Side-chain requirements of a minibinder directed at XisI

The starting design was a helical minibinder of 74 residues, modelled against the bacterial XisI protein with its first and third helices forming most of the interface. All structures and effects on binding described here were predicted computationally, and none is an experimental observation.

Target sequence: MDTLDGYRQVIRAVLNPYTQLAYANVDVRNLAAFDADTDQYVILSEGWNGQRHHHGCLIHIEIRNGKVWIQRDGTEDGIATELVAAGISETDIVLGFQEPSVRPHTGFAVA

Starting binder sequence: QNYEFFFNKKESAKRFIKSAKAELKKSYEIPSVEEKRKFLRKLLVRVLIWAYYSGNPELSELIKEIIKILKELE

On helix 1, binder Y3, F6 and F7 lay against a largely hydrophobic target patch including Y23, V26, V28, H54 and L58. Binder N2, F5, R46, W50 and Y53 met the target segment from R72 to D77, partly through hydrogen bonds to its backbone. Other side chains of helix 3 covered target F97, Q98, V102 and H105 to F108, while helix 4 rested on target H105. Each variant was made by editing the best binder so far, termed the parent sequence, and was compared with it.

The first variant changed Y to Q at position 3 and A to V at position 20, and predicted affinity was lower. Glutamine lost the tyrosine's packing on target Y23, while position 20 made no stable contact with either side chain. The binder shifted, and its N2 lost a hydrogen bond to the backbone of target E76.

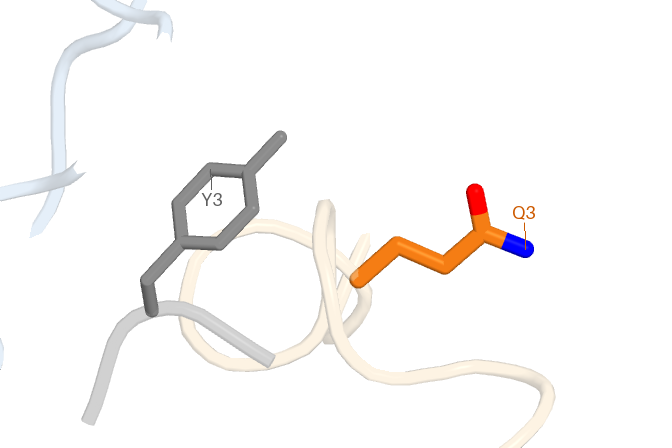
Y to Q at position 3, with the old binder overlaid on the new pose, the old side chain gray and the new orange; target residues, blue in close-ups, are too distant to appear. Throughout, dashed lines are the polar contacts of just the one model drawn; the description keeps to bonds found in a majority of the models.

Changing F to Y at position 7 and I to E at position 67 was predicted to impair binding severely. Binder F7 had occupied the hydrophobic patch, and I67 had lain against target H105. Added polarity may have suited these sites poorly, but the variant could not be placed reliably, leaving its contacts unknown.

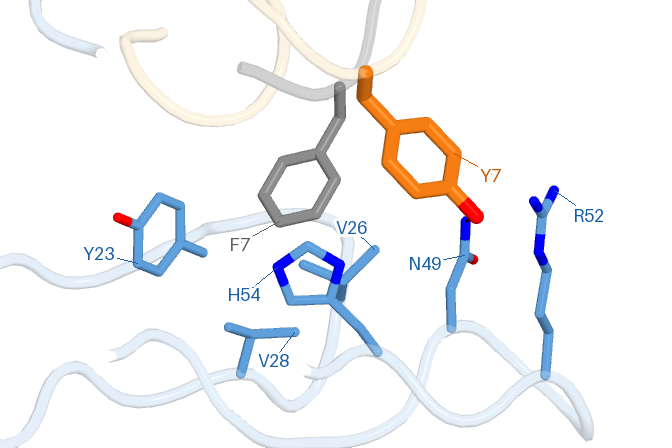
F to Y at position 7, with target Y23, V26, V28 and H54.

With Q to S at position 1 and F to L at position 6, predicted affinity was higher. Glutamine had only grazed the target, whereas serine formed a hydrogen bond from its backbone to target E76. Leucine kept contact with target L58 and exchanged S45 and H54 for Y23. A better anchored terminus or the fit of a smaller hydrophobic side chain could have been responsible, and both edits entered the parent sequence.

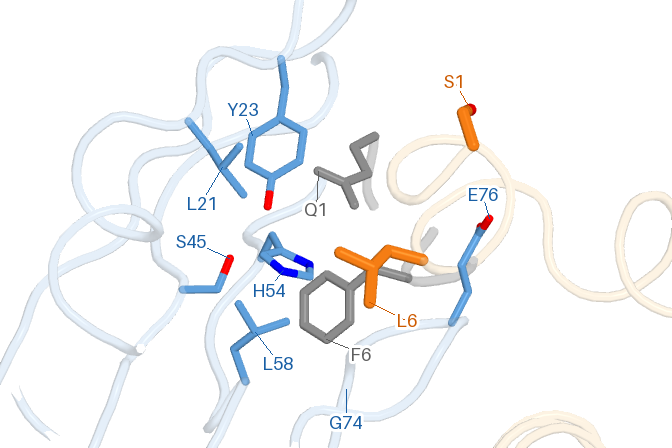
Q to S at position 1 and F to L at position 6, with target Y23, H54, L58 and E76.

Predicted affinity was much lower after edits of Y to Q at position 3 and F to Y at position 5. Residue 3 moved from target N25 and V26 to L21, and residue 5 left target G74, T75 and E76, perhaps because that loop could not accommodate the added hydroxyl. Binder S1 and L6 also lost their contacts.

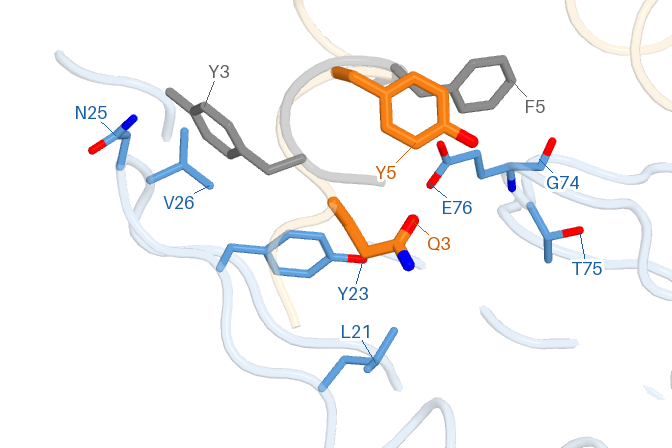
Y to Q at position 3 and F to Y at position 5, with target L21, N25, V26 and G74 to E76.

A variant carrying N to V at position 2 and R to D at position 46 had far lower predicted affinity. Valine, whose side chain cannot form hydrogen bonds, lay against target L21 and Y23 instead of bonding to E76. Aspartate retained little of the arginine's contact with target D77, plausibly through repulsion between like charges.

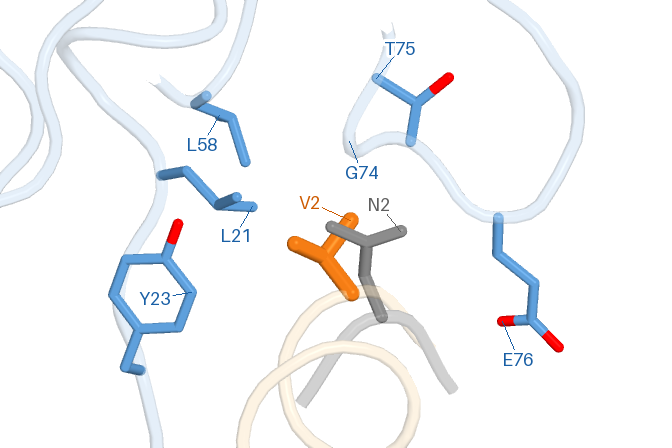
N to V at position 2, with target L21, Y23 and E76.

Together, Y to T at position 3 and L to T at position 44 were predicted to impair binding greatly. Binder T3 traded packing on target N25 and V26 for a hydrogen bond to the A24 backbone. The shorter T44 only brushed target H105, where leucine had covered H105 and T106, and binder N2 lost its bond to the target E76 backbone. These losses may have outweighed the new bond.

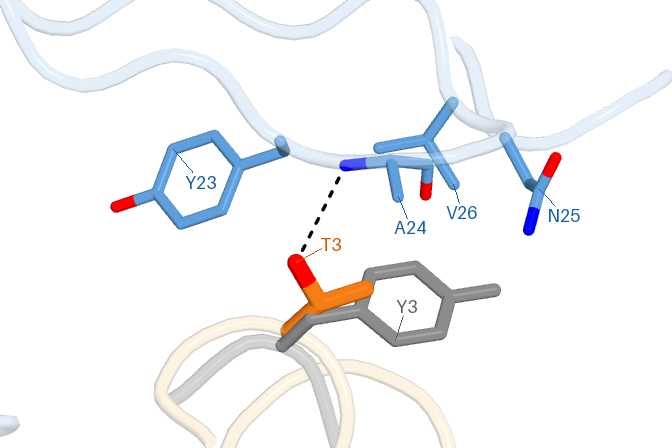
Y to T at position 3, with target Y23 to V26.

When N to Y at position 2 was combined with L to H at position 44, predicted affinity was far lower. The edits replaced an amide bonded to target E76 and an aliphatic group against target H105 and T106. No dependable binding geometry emerged, so the behaviour of the new rings remained unclear.

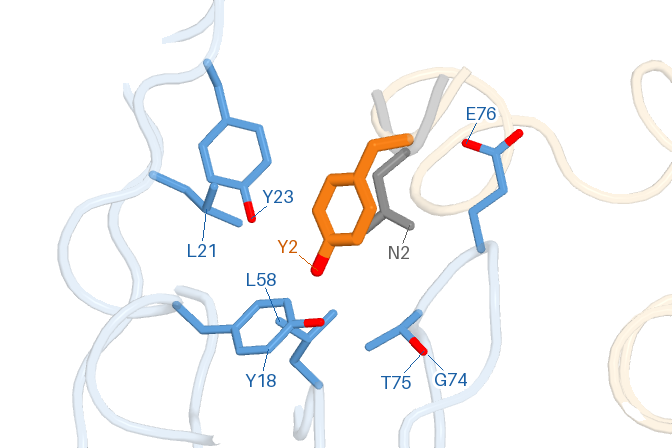
N to Y at position 2, with target L21, Y23 and E76.

Editing S to G at position 1 and Y to E at position 52 was predicted to impair binding sharply. The more flexible glycine lost the bond to target E76. Glutamate still touched target F97, although a carboxylate was probably a poorer partner for that ring than tyrosine. Binder N2 and L48 also lost hydrogen bonding.

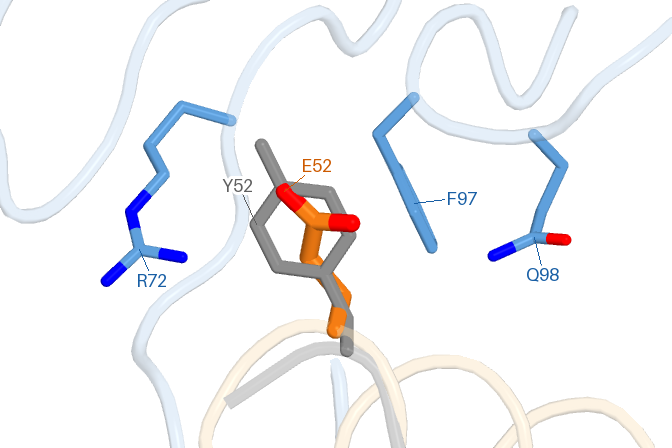
Y to E at position 52, with target R72, F97 and Q98.

The next variant, F to W at position 7 with R to H at position 46, had lower predicted affinity. Tryptophan kept contact with target V28 and H54 but lost Y23 and V26, suggesting that the larger ring fitted less well. Histidine gained hydrogen bonds to target D77 and the E76 backbone, without a net benefit for the pair.

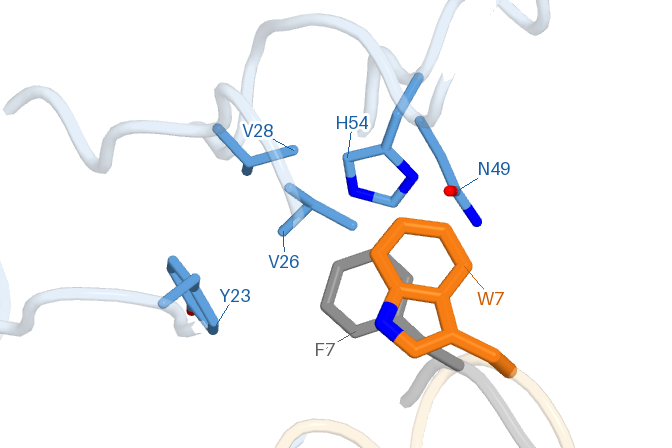
F to W at position 7, with target Y23, V26, V28 and H54.

Predicted affinity was lower with S to Q at position 1 and Y to R at position 52. The backbone of residue 1 bonded to target A24 instead of E76. Arginine stayed against target F97, but binder N2 and L48 lost hydrogen bonding and W50 lost its packing on target E76, suggesting a wider disturbance.

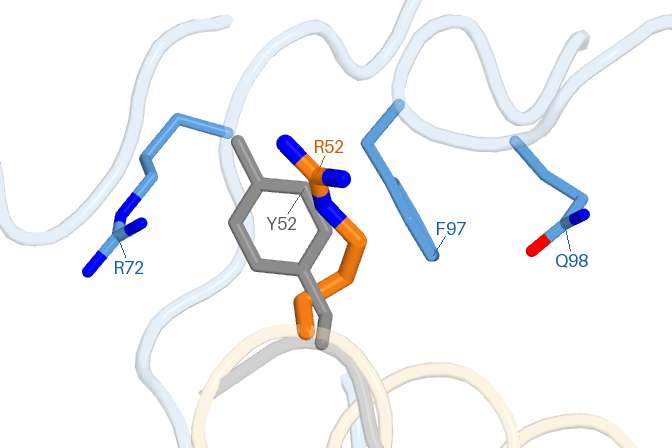
Y to R at position 52, with target R72, F97 and Q98.

Pairing F to Y at position 7 with L to P at position 48 was predicted to impair binding severely. Of the phenylalanine's target partners, tyrosine retained only V26. Proline lost the leucine's packing on target Q98 and V102 and its backbone bond to Q98. Lacking an amide hydrogen, it may also have distorted helix 3.

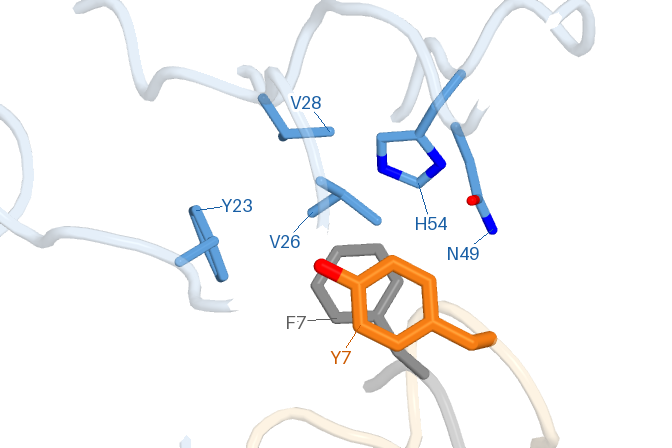
F to Y at position 7, with target Y23, V26, V28 and H54.

Edits of F to L at position 5 and F to H at position 7 gave lower predicted affinity. Leucine scarcely reached the target loop that phenylalanine had covered. Histidine formed hydrogen bonds to target Y23 and S45 but left V26 and V28. Binder S1, N2 and Y53 lost bonds to target E76 or G74, consistent with a looser hold on that loop.

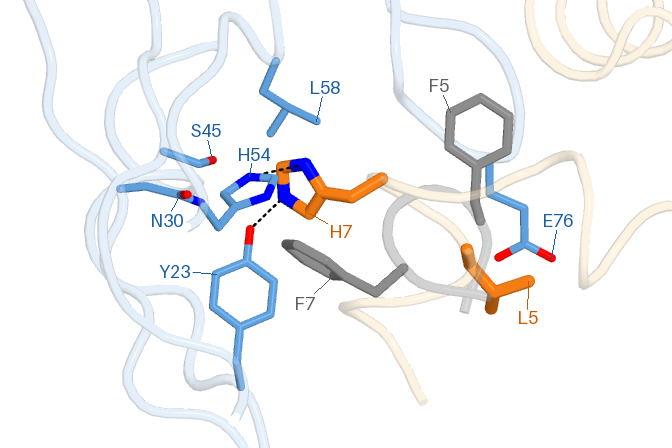
F to L at position 5 and F to H at position 7, with the old binder overlaid on the new pose beside target Y23, S45, H54 and E76.

Changing Y to N at position 3 and K to H at position 42 was predicted to improve binding. Tyrosine had rested on target N25 and V26, whereas the compact asparagine lay against Y23 and A24 and hydrogen-bonded to the A24 backbone. Histidine lightly touched target T81, where lysine had made no lasting contact. The contacts suggested a larger role for asparagine, but neither edit was tested alone. Both were carried into the parent sequence.

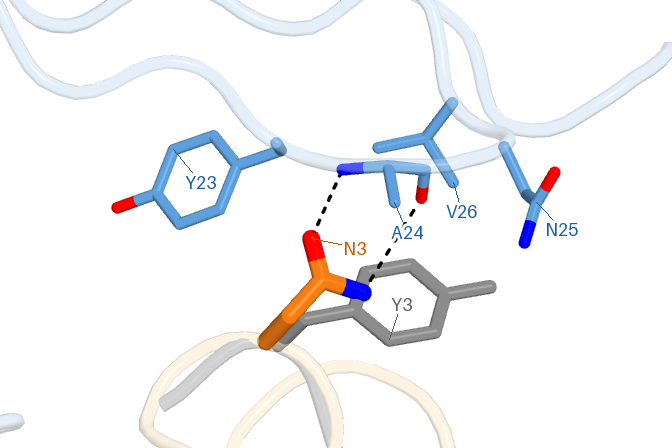
Y to N at position 3, with target Y23 to V26.

With I to R at position 49 and Y to T at position 53, predicted affinity was much lower. Arginine kept the isoleucine's partners and added bonds to the backbone of target T75 and E76. Threonine, probably too short, lost all the tyrosine's contacts with target R72, D73 and G74. Binder Y52 took up target R72, but binder R46 lost its packing and W50 its hydrogen bond.

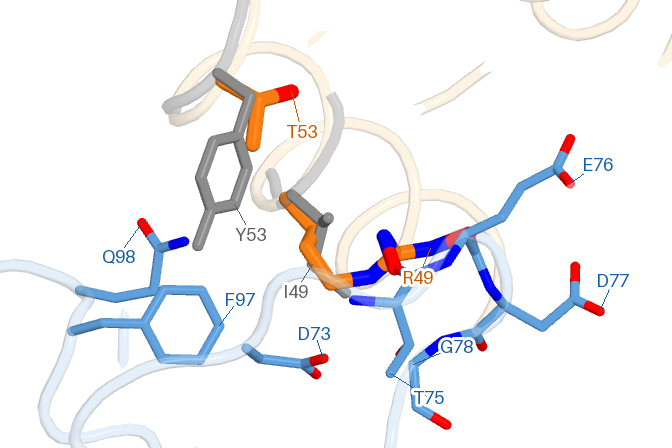
I to R at position 49 and Y to T at position 53, with target D73, T75, E76 and F97.

Applied to the updated parent sequence, S to Q at position 1 and Y to R at position 52 were again predicted to impair binding. Glutamine made only glancing contact with target E76, as did arginine with target F97. Hydrogen bonds from binder positions 1, 2 and 50 to target E76 disappeared, which may explain the decline.

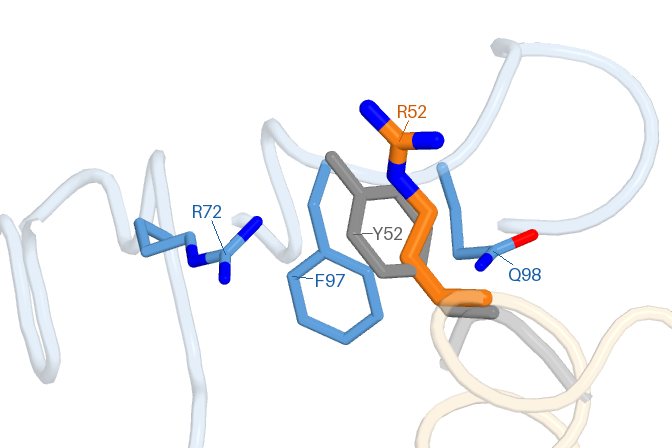
Y to R at position 52, with target R72, F97 and Q98.

The combination of F to Y at position 5 and R to Q at position 41 gave far lower predicted affinity. Tyrosine again left the target loop at G74, this time settling among target Y23, V26, S45 and H54, and binder S1 and N2 lost their bonds to target E76. Glutamine kept the arginine's contact with target T106 but not G107.

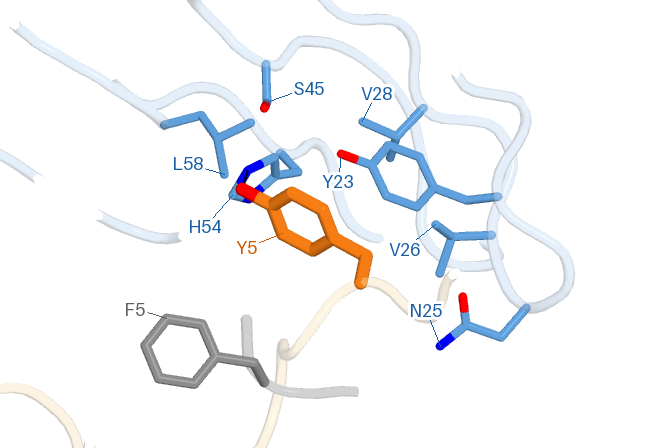
F to Y at position 5, with the old binder overlaid on the new pose beside target Y23, N25, V26, S45 and H54.

Editing S to D at position 32 and S to P at position 60 left predicted affinity essentially unchanged. These sites, in a loop and helix 4 respectively, had no persistent target contact before or after, and the parent sequence was retained.

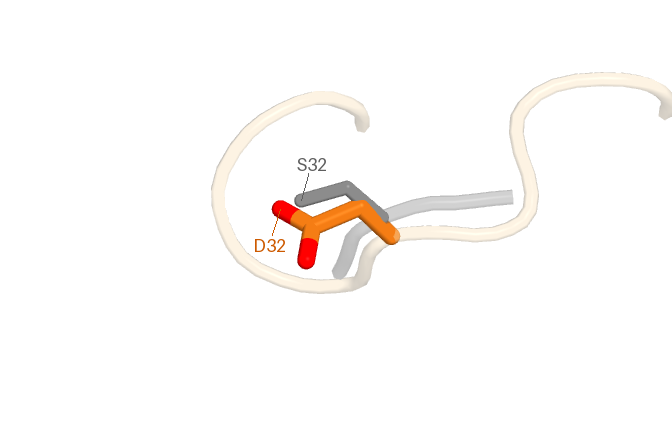
S to D at position 32, with no target residue near enough to be shown.

The best design overall therefore carried Q to S at position 1, Y to N at position 3, F to L at position 6 and K to H at position 42. Its predicted affinity was much higher than that of the starting design, and its interface was modelled with confidence.

Final binder sequence: SNNEFLFNKKESAKRFIKSAKAELKKSYEIPSVEEKRKFLRHLLVRVLIWAYYSGNPELSELIKEIIKILKELE

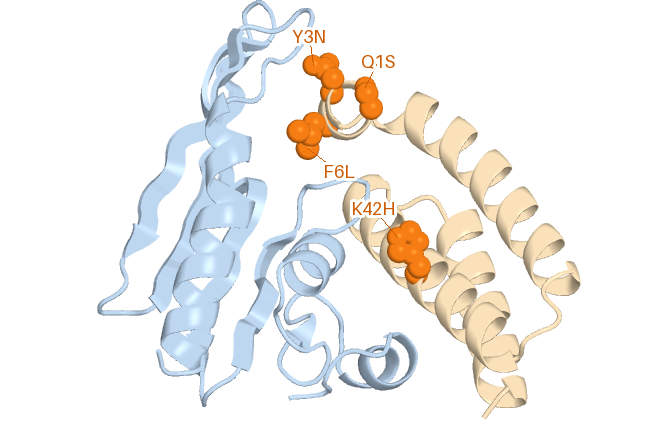
The final complex, with the target pale blue, the binder pale orange and the side chains that differ from the start as orange spheres.

Because edits came in pairs, preferences at single positions remained inferences. The predictions favored small polar residues at the binder's N terminus, with S1 and N2 bonding to target E76 and N3 to target A24. Beside these they favored hydrophobic side chains: phenylalanine at position 5 against target G74 to E76, and leucine at 6 and phenylalanine at 7 in the patch around target Y23. On helix 3, the favored design kept aliphatic residues at 44, 45, 48 and 49, arginines at 41 and 46, and aromatic W50, Y52 and Y53 facing target E76, F97 and R72 respectively. The predictions disfavored tyrosine at 5 or 7, an acid opposite target D77, charge at 52, proline at 48 and short polar replacements at 44 or 53. New contacts elsewhere did not raise predicted affinity when hydrogen bonds to target E76 were lost.